# Reshaping a minibinder against Rhizobium peptidase P60

The starting design is a helical minibinder of 92 residues that lays its fourth helix against peptidase P60 from Rhizobium. Every structure and effect on binding described here is computed rather than measured.

Target sequence: MSAAGERIVAVAETWIGTPYRHQGATRGIGCDCIGLIRGIWRELYGEEPEPVAPYAPDWAERGGEDRLLVAGIRLFGPALGVGQMQPGDLLLFRWRPDTMVKHAGILAGPSHFIHAYEQMAVTRSVLVPSWRRKIAAVHRFPTARDEGQSPASK

Starting binder: MSMRELIQEIIELLLNNPEAMERAIRELARENGGEDIDDVDEEDVFLKFVKRYGGGYEFDYDKDFMHLMMALAQHDDFEDAFERLKEKLKKQ

Predicted complex (target, then binder):
């Protein structure tokens, strides 16, 4: 387990209880599933990775561009294998094979993850078999040791 | 009744009627070409029962699927029972 992963989990845990808000990205005030990831990124690196265009509450479009999958690769690099996942990693979820990635969370332990759910808040959920099967991509946050290579903030 | 309430009722129904769950798994595996019990997921069984008991509800994959997934995350007992039944059926 890396020290970076422990820090990312610790940051994600401070968001638990943040109310759900479409396009929100502010700890304790409101976030959606993407906003949680953006908020963690901002706390780790001091700025958001890129501006986010406005999007509808039901933004996932069948047959359209898979925006979260593409953004994951752009911001974090190539996806890791599911067998390589560790606490602190970004998990992207796809509900059906022919649809877009629709949900995101942070692996918080061997059997739990932290994510924002519309009917609750940022919460910790069990990563039960049904959820594990819906993981479409795993990404690792760049560590503080990457400071010589700024994330896409410049 | 909301879809979230229907989801909870179906999960409880299946927990209390393992024979119905087993039968559904067998039927779904057969519909997939009689192949692999492992290819039958919890949502497949659930959707079969929404059609049977949902009274005109249409399941919306963009809005309702997350409710199902959250219910599954809150029901380790259902997930355990489902996996045990699949293991039992593979030995037959």
């Amino acid at each position: 387990m890396s020290a970076a992963g422990e820090r990312i989990v610790a940051v994600a845990e401070t968001w638990i209880g943040t109310p759900y808000r479409h396009q929100g990205a502010t700890r304790g005030i409101g976030c959606d599933c993407i906003g949680l990831i953006r908020g963690i990124w901002r706390e780790l690196y001091g700025e958001e990775p890129e501006p986010v265009a406005p999007y509808a509450p039901d933004w996932a479009e069948r047959g359209g561009e898979d925006r979260l999958l593409v953004a994951g690769i752009r911001l974090f690099g190539p996806a890791l294998g599911v067998g390589q996942m560790q606490p602190g990693d970004l998990l992207l979820f796809r509900w059906r094979p022919d649809t877009m990635v629709k949900h995101a969370g942070i692996l918080a332990g061997p059997s739990h993850f932290i994510h924002a759910y519309e009917q609750m808040a940022v919460t910790r959920s069990v990563l039960v078999p049904s959820w594990r099967r819906k993981i479409a991509a795993v990404h690792r946050f760049p560590t503080a040791r990457d400071e010589g290579q700024s994330p896409a903030s410049k | 009744m909301s879809m979230r309430e229907l989801i909870q009722e179906i999960i409880e129904l299946l927990l209390n009627n393992p024979e119905a769950m087993e039968r559904a798994i067998r039927e779904l595996a057969r519909e997939n070409g009689g192949e692999d019990i492992d290819d039958v997921d919890e949502e497949d069984v659930f959707l079969k029962f929404v059609k049977r008991y949902g009274g005109g509800y249409e399941f919306d994959y963009d809005k309702d699927f997350m409710h199902l997934m959250m219910a599954l995350a809150q029901h380790d007992d259902f997930e355990d029972a489902f996996e045990r039944l699949k293991e039992k059926l593979k030995k037959q």

On helix 4, the binder's Phe65, Met66, Met69 and Met70 cover an aromatic patch of the target built around Trp95, Tyr117 and Trp131. Acidic binder residues nearby form salt bridges with the target's Arg133 and Lys134. Each round makes paired substitutions in the binder, so explanations involving either one are inferences.

## Round 1: glutamate 42 to glutamine, methionine 69 to isoleucine

The predicted verdict is strongly destabilizing for binding. Uncharged Gln42 hydrogen-bonds to target Ser130 but forfeits the salt bridge with Arg133. Ile69 loses target Trp95 and the backbone hydrogen bond to Trp131, perhaps because it branches so near the backbone.

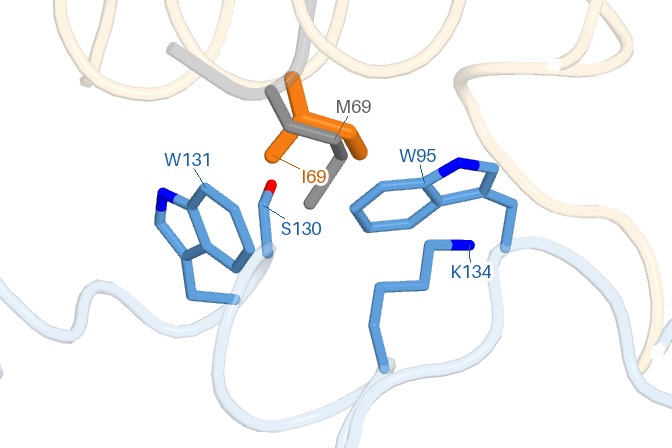
Methionine 69 to isoleucine, with the old side chain gray, the new one orange, and target residues including Trp95 and Trp131 blue. Throughout, dashed lines are the polar contacts of just the one model drawn; the text follows the consensus of the predictions, so the two can differ.

## Round 2: phenylalanine 65 to lysine, methionine 66 to phenylalanine

Introduce these and you get a steep decline in predicted binding. Lys65 only grazes target Trp95, while Phe66 loses target His103 and Trp131. Binder His67 also loses its hydrogen bond to target Tyr117. Poorer coverage of the aromatic patch is a likely cause.

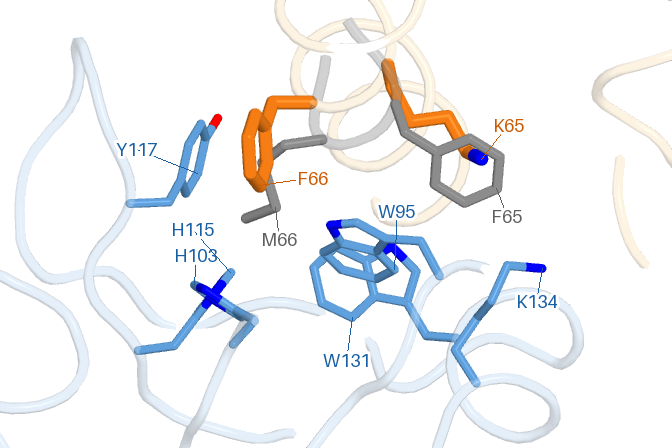
Phenylalanine 65 to lysine and methionine 66 to phenylalanine, near target Trp95 and Tyr117.

## Round 3: aspartate 62 to lysine, alanine 73 to tryptophan

Compared with the start, this pair produces far looser predicted binding. No reliable placement emerges, so contacts cannot explain it. Tryptophan may crowd the space beside target Val126, and Lys62 may repel target Lys102.

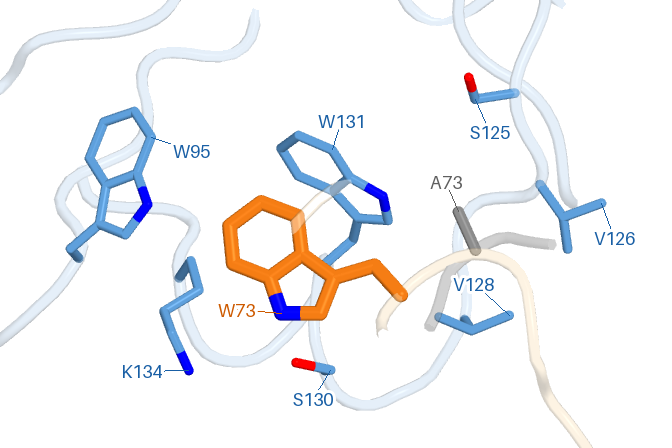
Alanine 73 to tryptophan, with target Val126, Val128 and Trp131.

## Round 4: methionines 66 and 69 to phenylalanine

The consequence for complex formation is a large predicted loss. Phe66 keeps its partners here, but Phe69 loses target Trp95 and the backbone hydrogen bond to Trp131. Rigid rings may fit this patch less well than flexible chains.

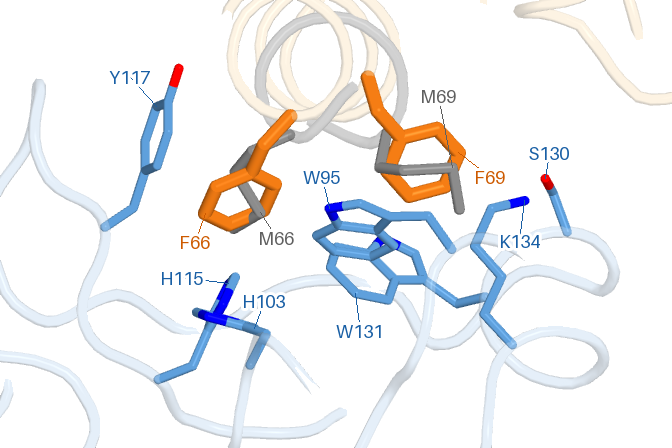
Methionines 66 and 69 to phenylalanine, against target Trp95, Tyr117 and Trp131.

## Round 5: methionine 69 to leucine, alanine 73 to serine

This variant is predicted to stabilize binding, and it becomes the best design so far. Leu69 preserves methionine's contacts. Where alanine merely brushed the target, Ser73 hydrogen-bonds to its Val126 backbone and to Trp131. A small hydroxyl side chain plausibly satisfies these polar groups without crowding them. The gain comes despite binder Glu83 losing its salt bridge with target Arg133.

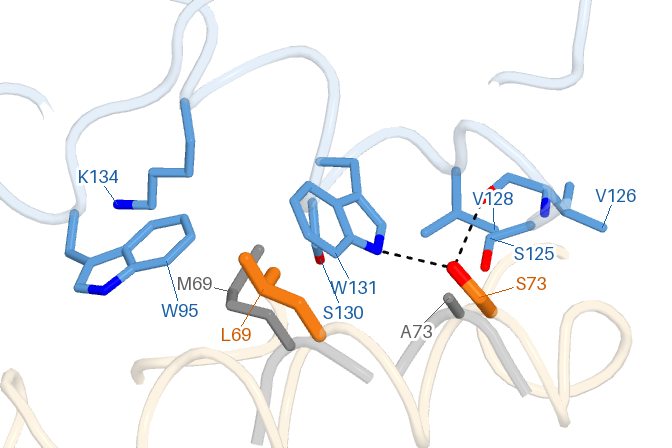
Methionine 69 to leucine and alanine 73 to serine, beside target Val126 and Trp131.

## Round 6: tyrosine 61 to arginine, serine 73 to phenylalanine

Make these substitutions and predicted binding falls sharply. Tyr61 rested against target Arg96, whereas Arg61 puts a like charge there. Phe73 gives up serine's hydrogen bonds, the binder shifts, and Leu69 loses its backbone bond to target Trp131. New salt bridges elsewhere apparently cannot compensate.

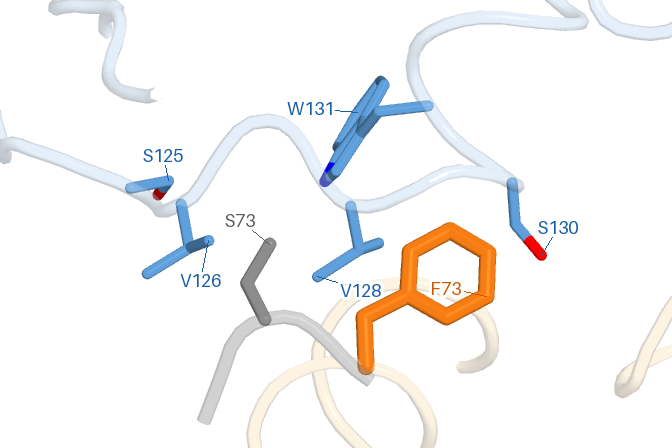
Serine 73 to phenylalanine, near target Val126, Val128 and Trp131.

## Round 7: tyrosine 61 to phenylalanine, lysine 63 to glutamine

Against the best design so far, predicted binding is about equivalent, and neither substitution is kept. Phe61 still lies against target Arg96, suggesting the hydroxyl is dispensable. Position 63, previously without a steady partner, only skims target Glu61.

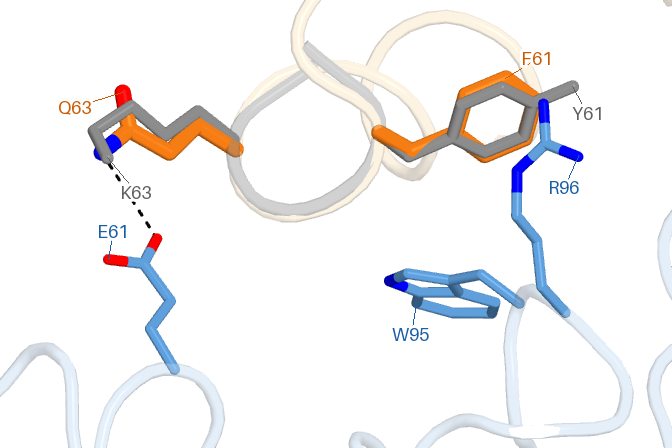
Tyrosine 61 to phenylalanine and lysine 63 to glutamine, with target Glu61 and Arg96.

## Round 8: leucine 69 to methionine, leucine 72 to arginine

The modelled result is a loss for complex formation. Met69 retains leucine's partners and adds target Lys134, while Arg72 meets target Ser130 more fully than leucine did. These added contacts do not explain the loss, though arginine may be unwelcome near the target's positive residues.

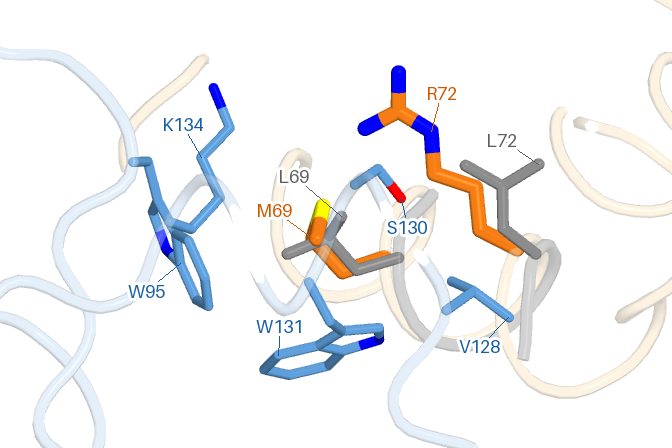
Leucine 69 to methionine and leucine 72 to arginine, near target Ser130 and Lys134.

## Round 9: phenylalanine 65 to histidine, methionine 70 to phenylalanine

The computed verdict is strongly destabilizing. His65 still meets target Trp95 and Lys134, but with a more polar ring. Phe70 keeps target Tyr117 and trades His115 for Met120. Lost hydrophobicity or altered shape could be responsible.

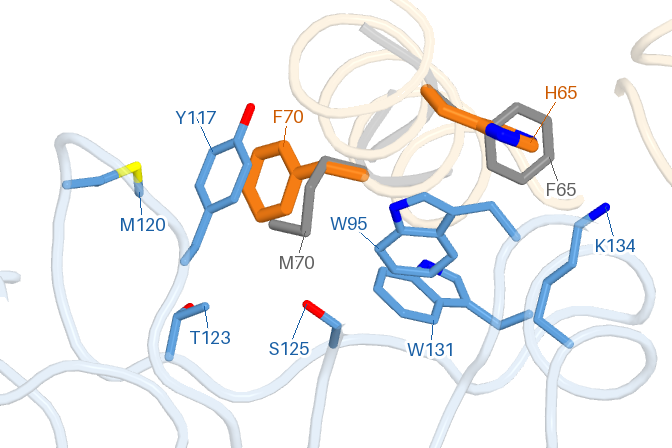
Phenylalanine 65 to histidine and methionine 70 to phenylalanine, with target Trp95, Tyr117 and Met120.

## Round 10: isoleucine 7 to alanine, phenylalanine 65 to tyrosine

Introduce this pair and predicted binding improves, so both substitutions carry forward. Tyr65 keeps the ring against target Trp95 and Lys134 and adds a hydrogen bond to the lysine. Position 7 has no steady target contact either way, yet nearby binder Arg4 now reaches target Tyr117 and Met120, so alanine may help indirectly.

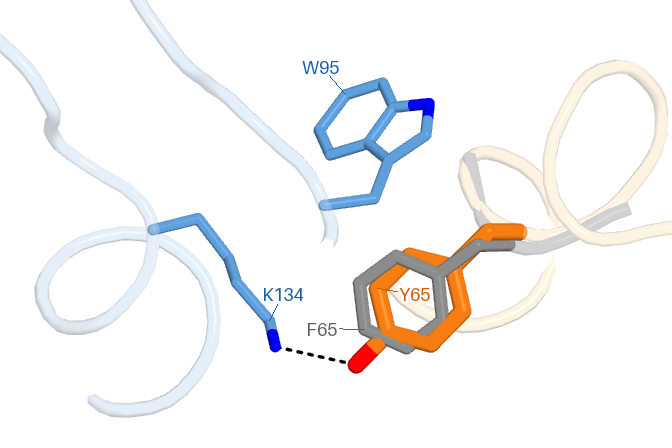
Phenylalanine 65 to tyrosine, beside target Trp95 and Lys134.

## Round 11: leucine 69 to alanine, glutamate 79 to leucine

Relative to the best design so far, these produce looser predicted binding. Short Ala69 touches only target Trp131. Leu79 stays against target Val128 but cannot reproduce glutamate's hydrogen bonds to Ser130 or its salt bridge with Arg133.

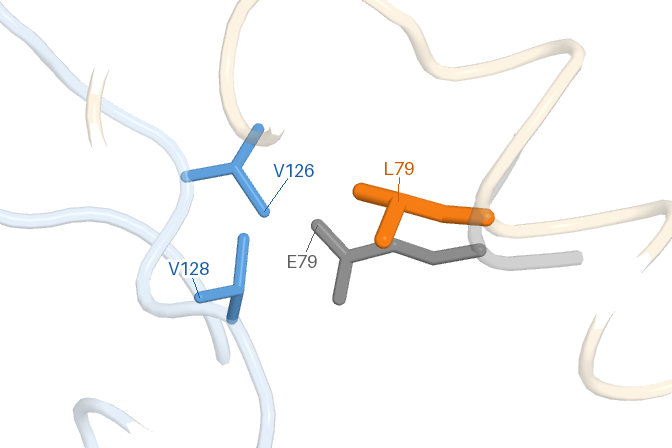
Glutamate 79 to leucine near target Val126 and Val128, with the old binder overlaid on the new pose.

## Round 12: asparagine 16 to lysine, histidine 67 to tyrosine

For complex formation, the prediction is essentially no difference, and the pair is not kept. Position 16 remains off the interface. Tyr67 loses histidine's hydrogen bond to target Tyr117 but still leans on that residue, which may suffice.

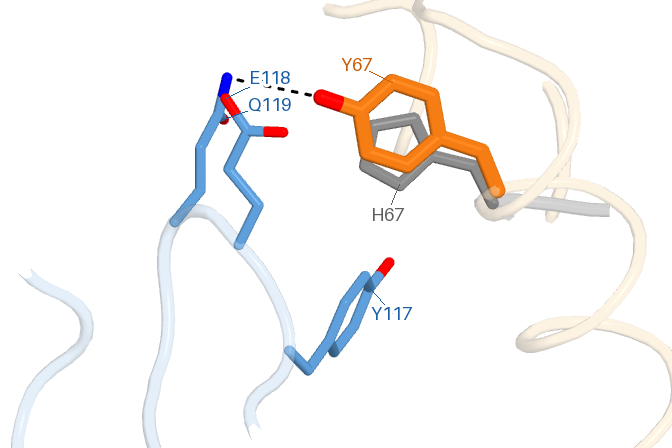
Histidine 67 to tyrosine, beside target Tyr117 and Gln119.

## Round 13: arginine 4 to tryptophan, leucine 69 to phenylalanine

This variant is modelled as strongly destabilizing for binding. Trp4 leaves target Tyr117 and Met120 for Gln119. Phe69 keeps leucine's contacts and reaches target Lys134, but binder Tyr65 loses its packing there and Glu79 its salt bridge with target Arg133. The larger ring may disturb its neighbors.

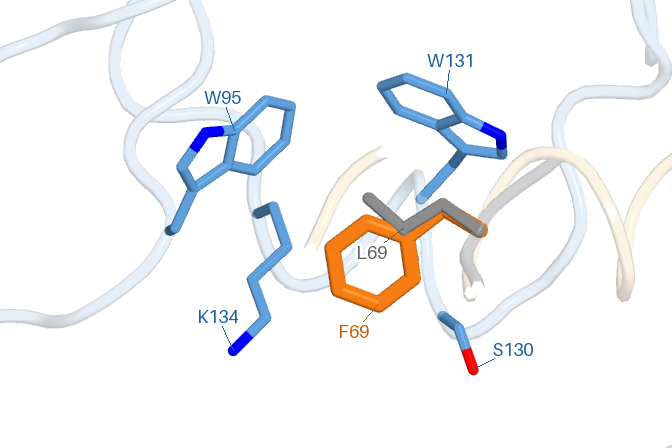
Leucine 69 to phenylalanine, among target Trp95, Trp131 and Lys134.

## Round 14: histidine 67 and methionine 70 to isoleucine

Put in both isoleucines and you get a large decline in predicted binding. Ile67 exchanges the hydrogen bond and packing with target Tyr117 for contact with Gln119. Ile70 no longer touches target His115, probably because it lacks methionine's reach.

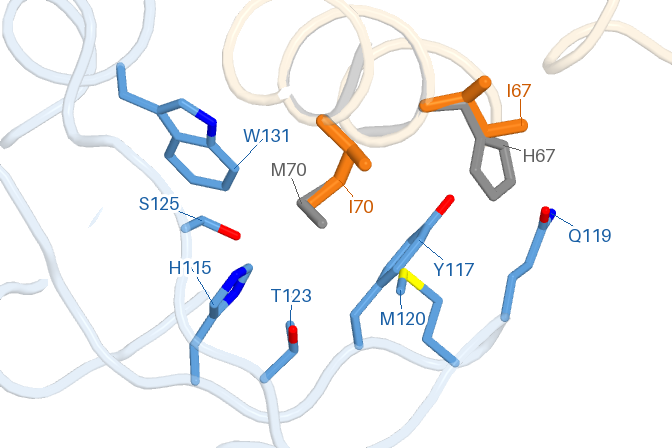
Histidine 67 and methionine 70 to isoleucine, near target His115 and Tyr117.

## Round 15: tyrosine 65 to isoleucine, leucine 72 to methionine

Predicted binding roughly equals that of the best design so far, which stays. Ile65 holds target Trp95 but loses Lys134, and Met72 settles against target Ser130. Binder Tyr61 gains hydrogen bonds to target Lys134 and the Trp95 backbone, possibly compensating.

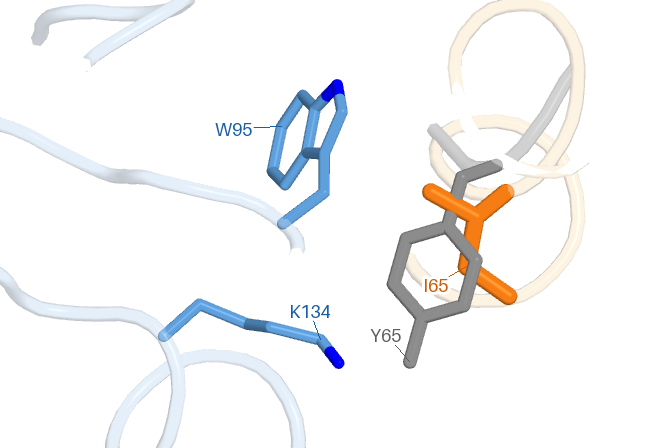
Tyrosine 65 to isoleucine, beside target Trp95 and Lys134.

## Round 16: glutamate 42 to leucine, leucine 72 to aspartate

The expected consequence is a large loss in binding. Leu42 cannot keep the salt bridge with target Arg133. Asp72 turns a glancing contact with target Ser130 into a hydrogen bond, but placing its charge against target Val128 may be costly.

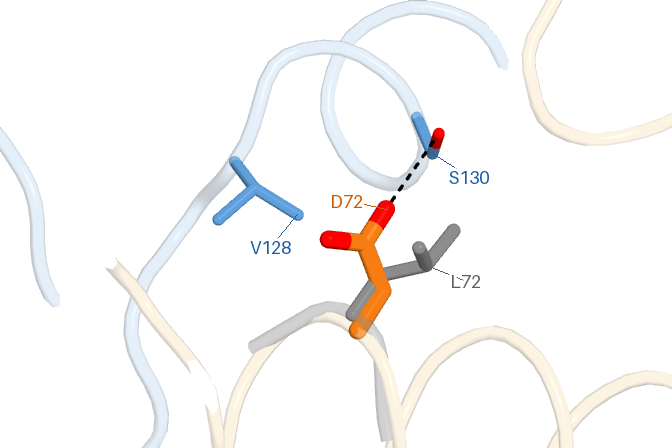
Leucine 72 to aspartate, beside target Val128 and Ser130.

## Round 17: aspartate 62 to glutamine, leucine 72 to isoleucine

The predicted verdict is strongly destabilizing. Gln62 leaves target Lys102 for Glu61 and Thr99, perhaps sacrificing a charge attraction. Ile72 sits more firmly on target Val128, while binder Ser73 loses its packing against target Val126.

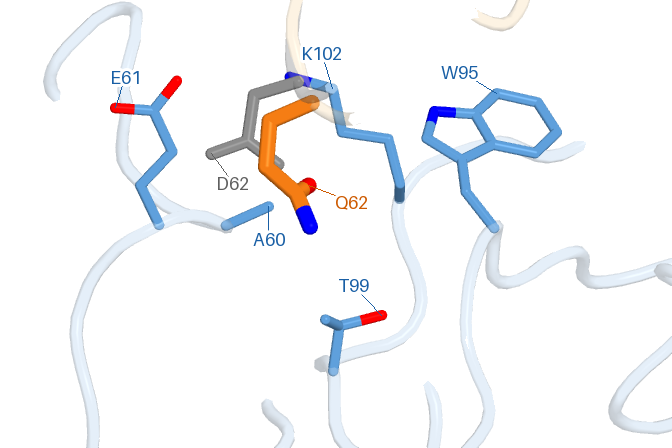
Aspartate 62 to glutamine, with target Glu61, Thr99 and Lys102.

## The final design and what the target wants

The best design overall comes from round 10 and is predicted to bind far better than the start. It carries isoleucine 7 to alanine, phenylalanine 65 to tyrosine, methionine 69 to leucine and alanine 73 to serine.

Final binder: MSMRELAQEIIELLLNNPEAMERAIRELARENGGEDIDDVDEEDVFLKFVKRYGGGYEFDYDKDYMHLLMALSQHDDFEDAFERLKEKLKKQ

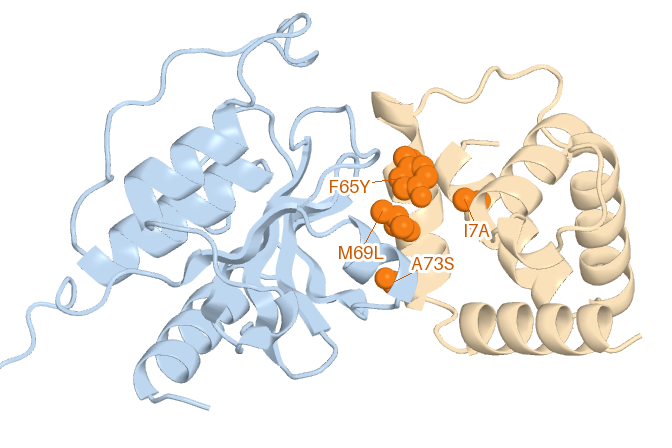
The final complex, with the target pale blue, the binder pale orange and the substituted side chains as orange spheres.

The predictions favor a helix that covers the target's Trp95, Tyr117 and Trp131 with nonaromatic hydrophobic side chains: methionine at binder positions 66 and 70, and leucine at 69. Around this core they favor hydrogen bonds, from binder Tyr65 to target Lys134 and from a small serine at 73 to target Val126 and Trp131. Binder glutamates 42 and 79 complement target Arg133, and binder Asp62 sits by target Lys102. Binder positions 61 and 67 appear to accept alternative rings.

The changes to avoid, each seen only alongside another substitution, are phenylalanine at 66, 69 or 70, isoleucine at 67, 69 or 70, bulky residues at 73, charge at 72, and removal of the acids that face the target's positive side chains.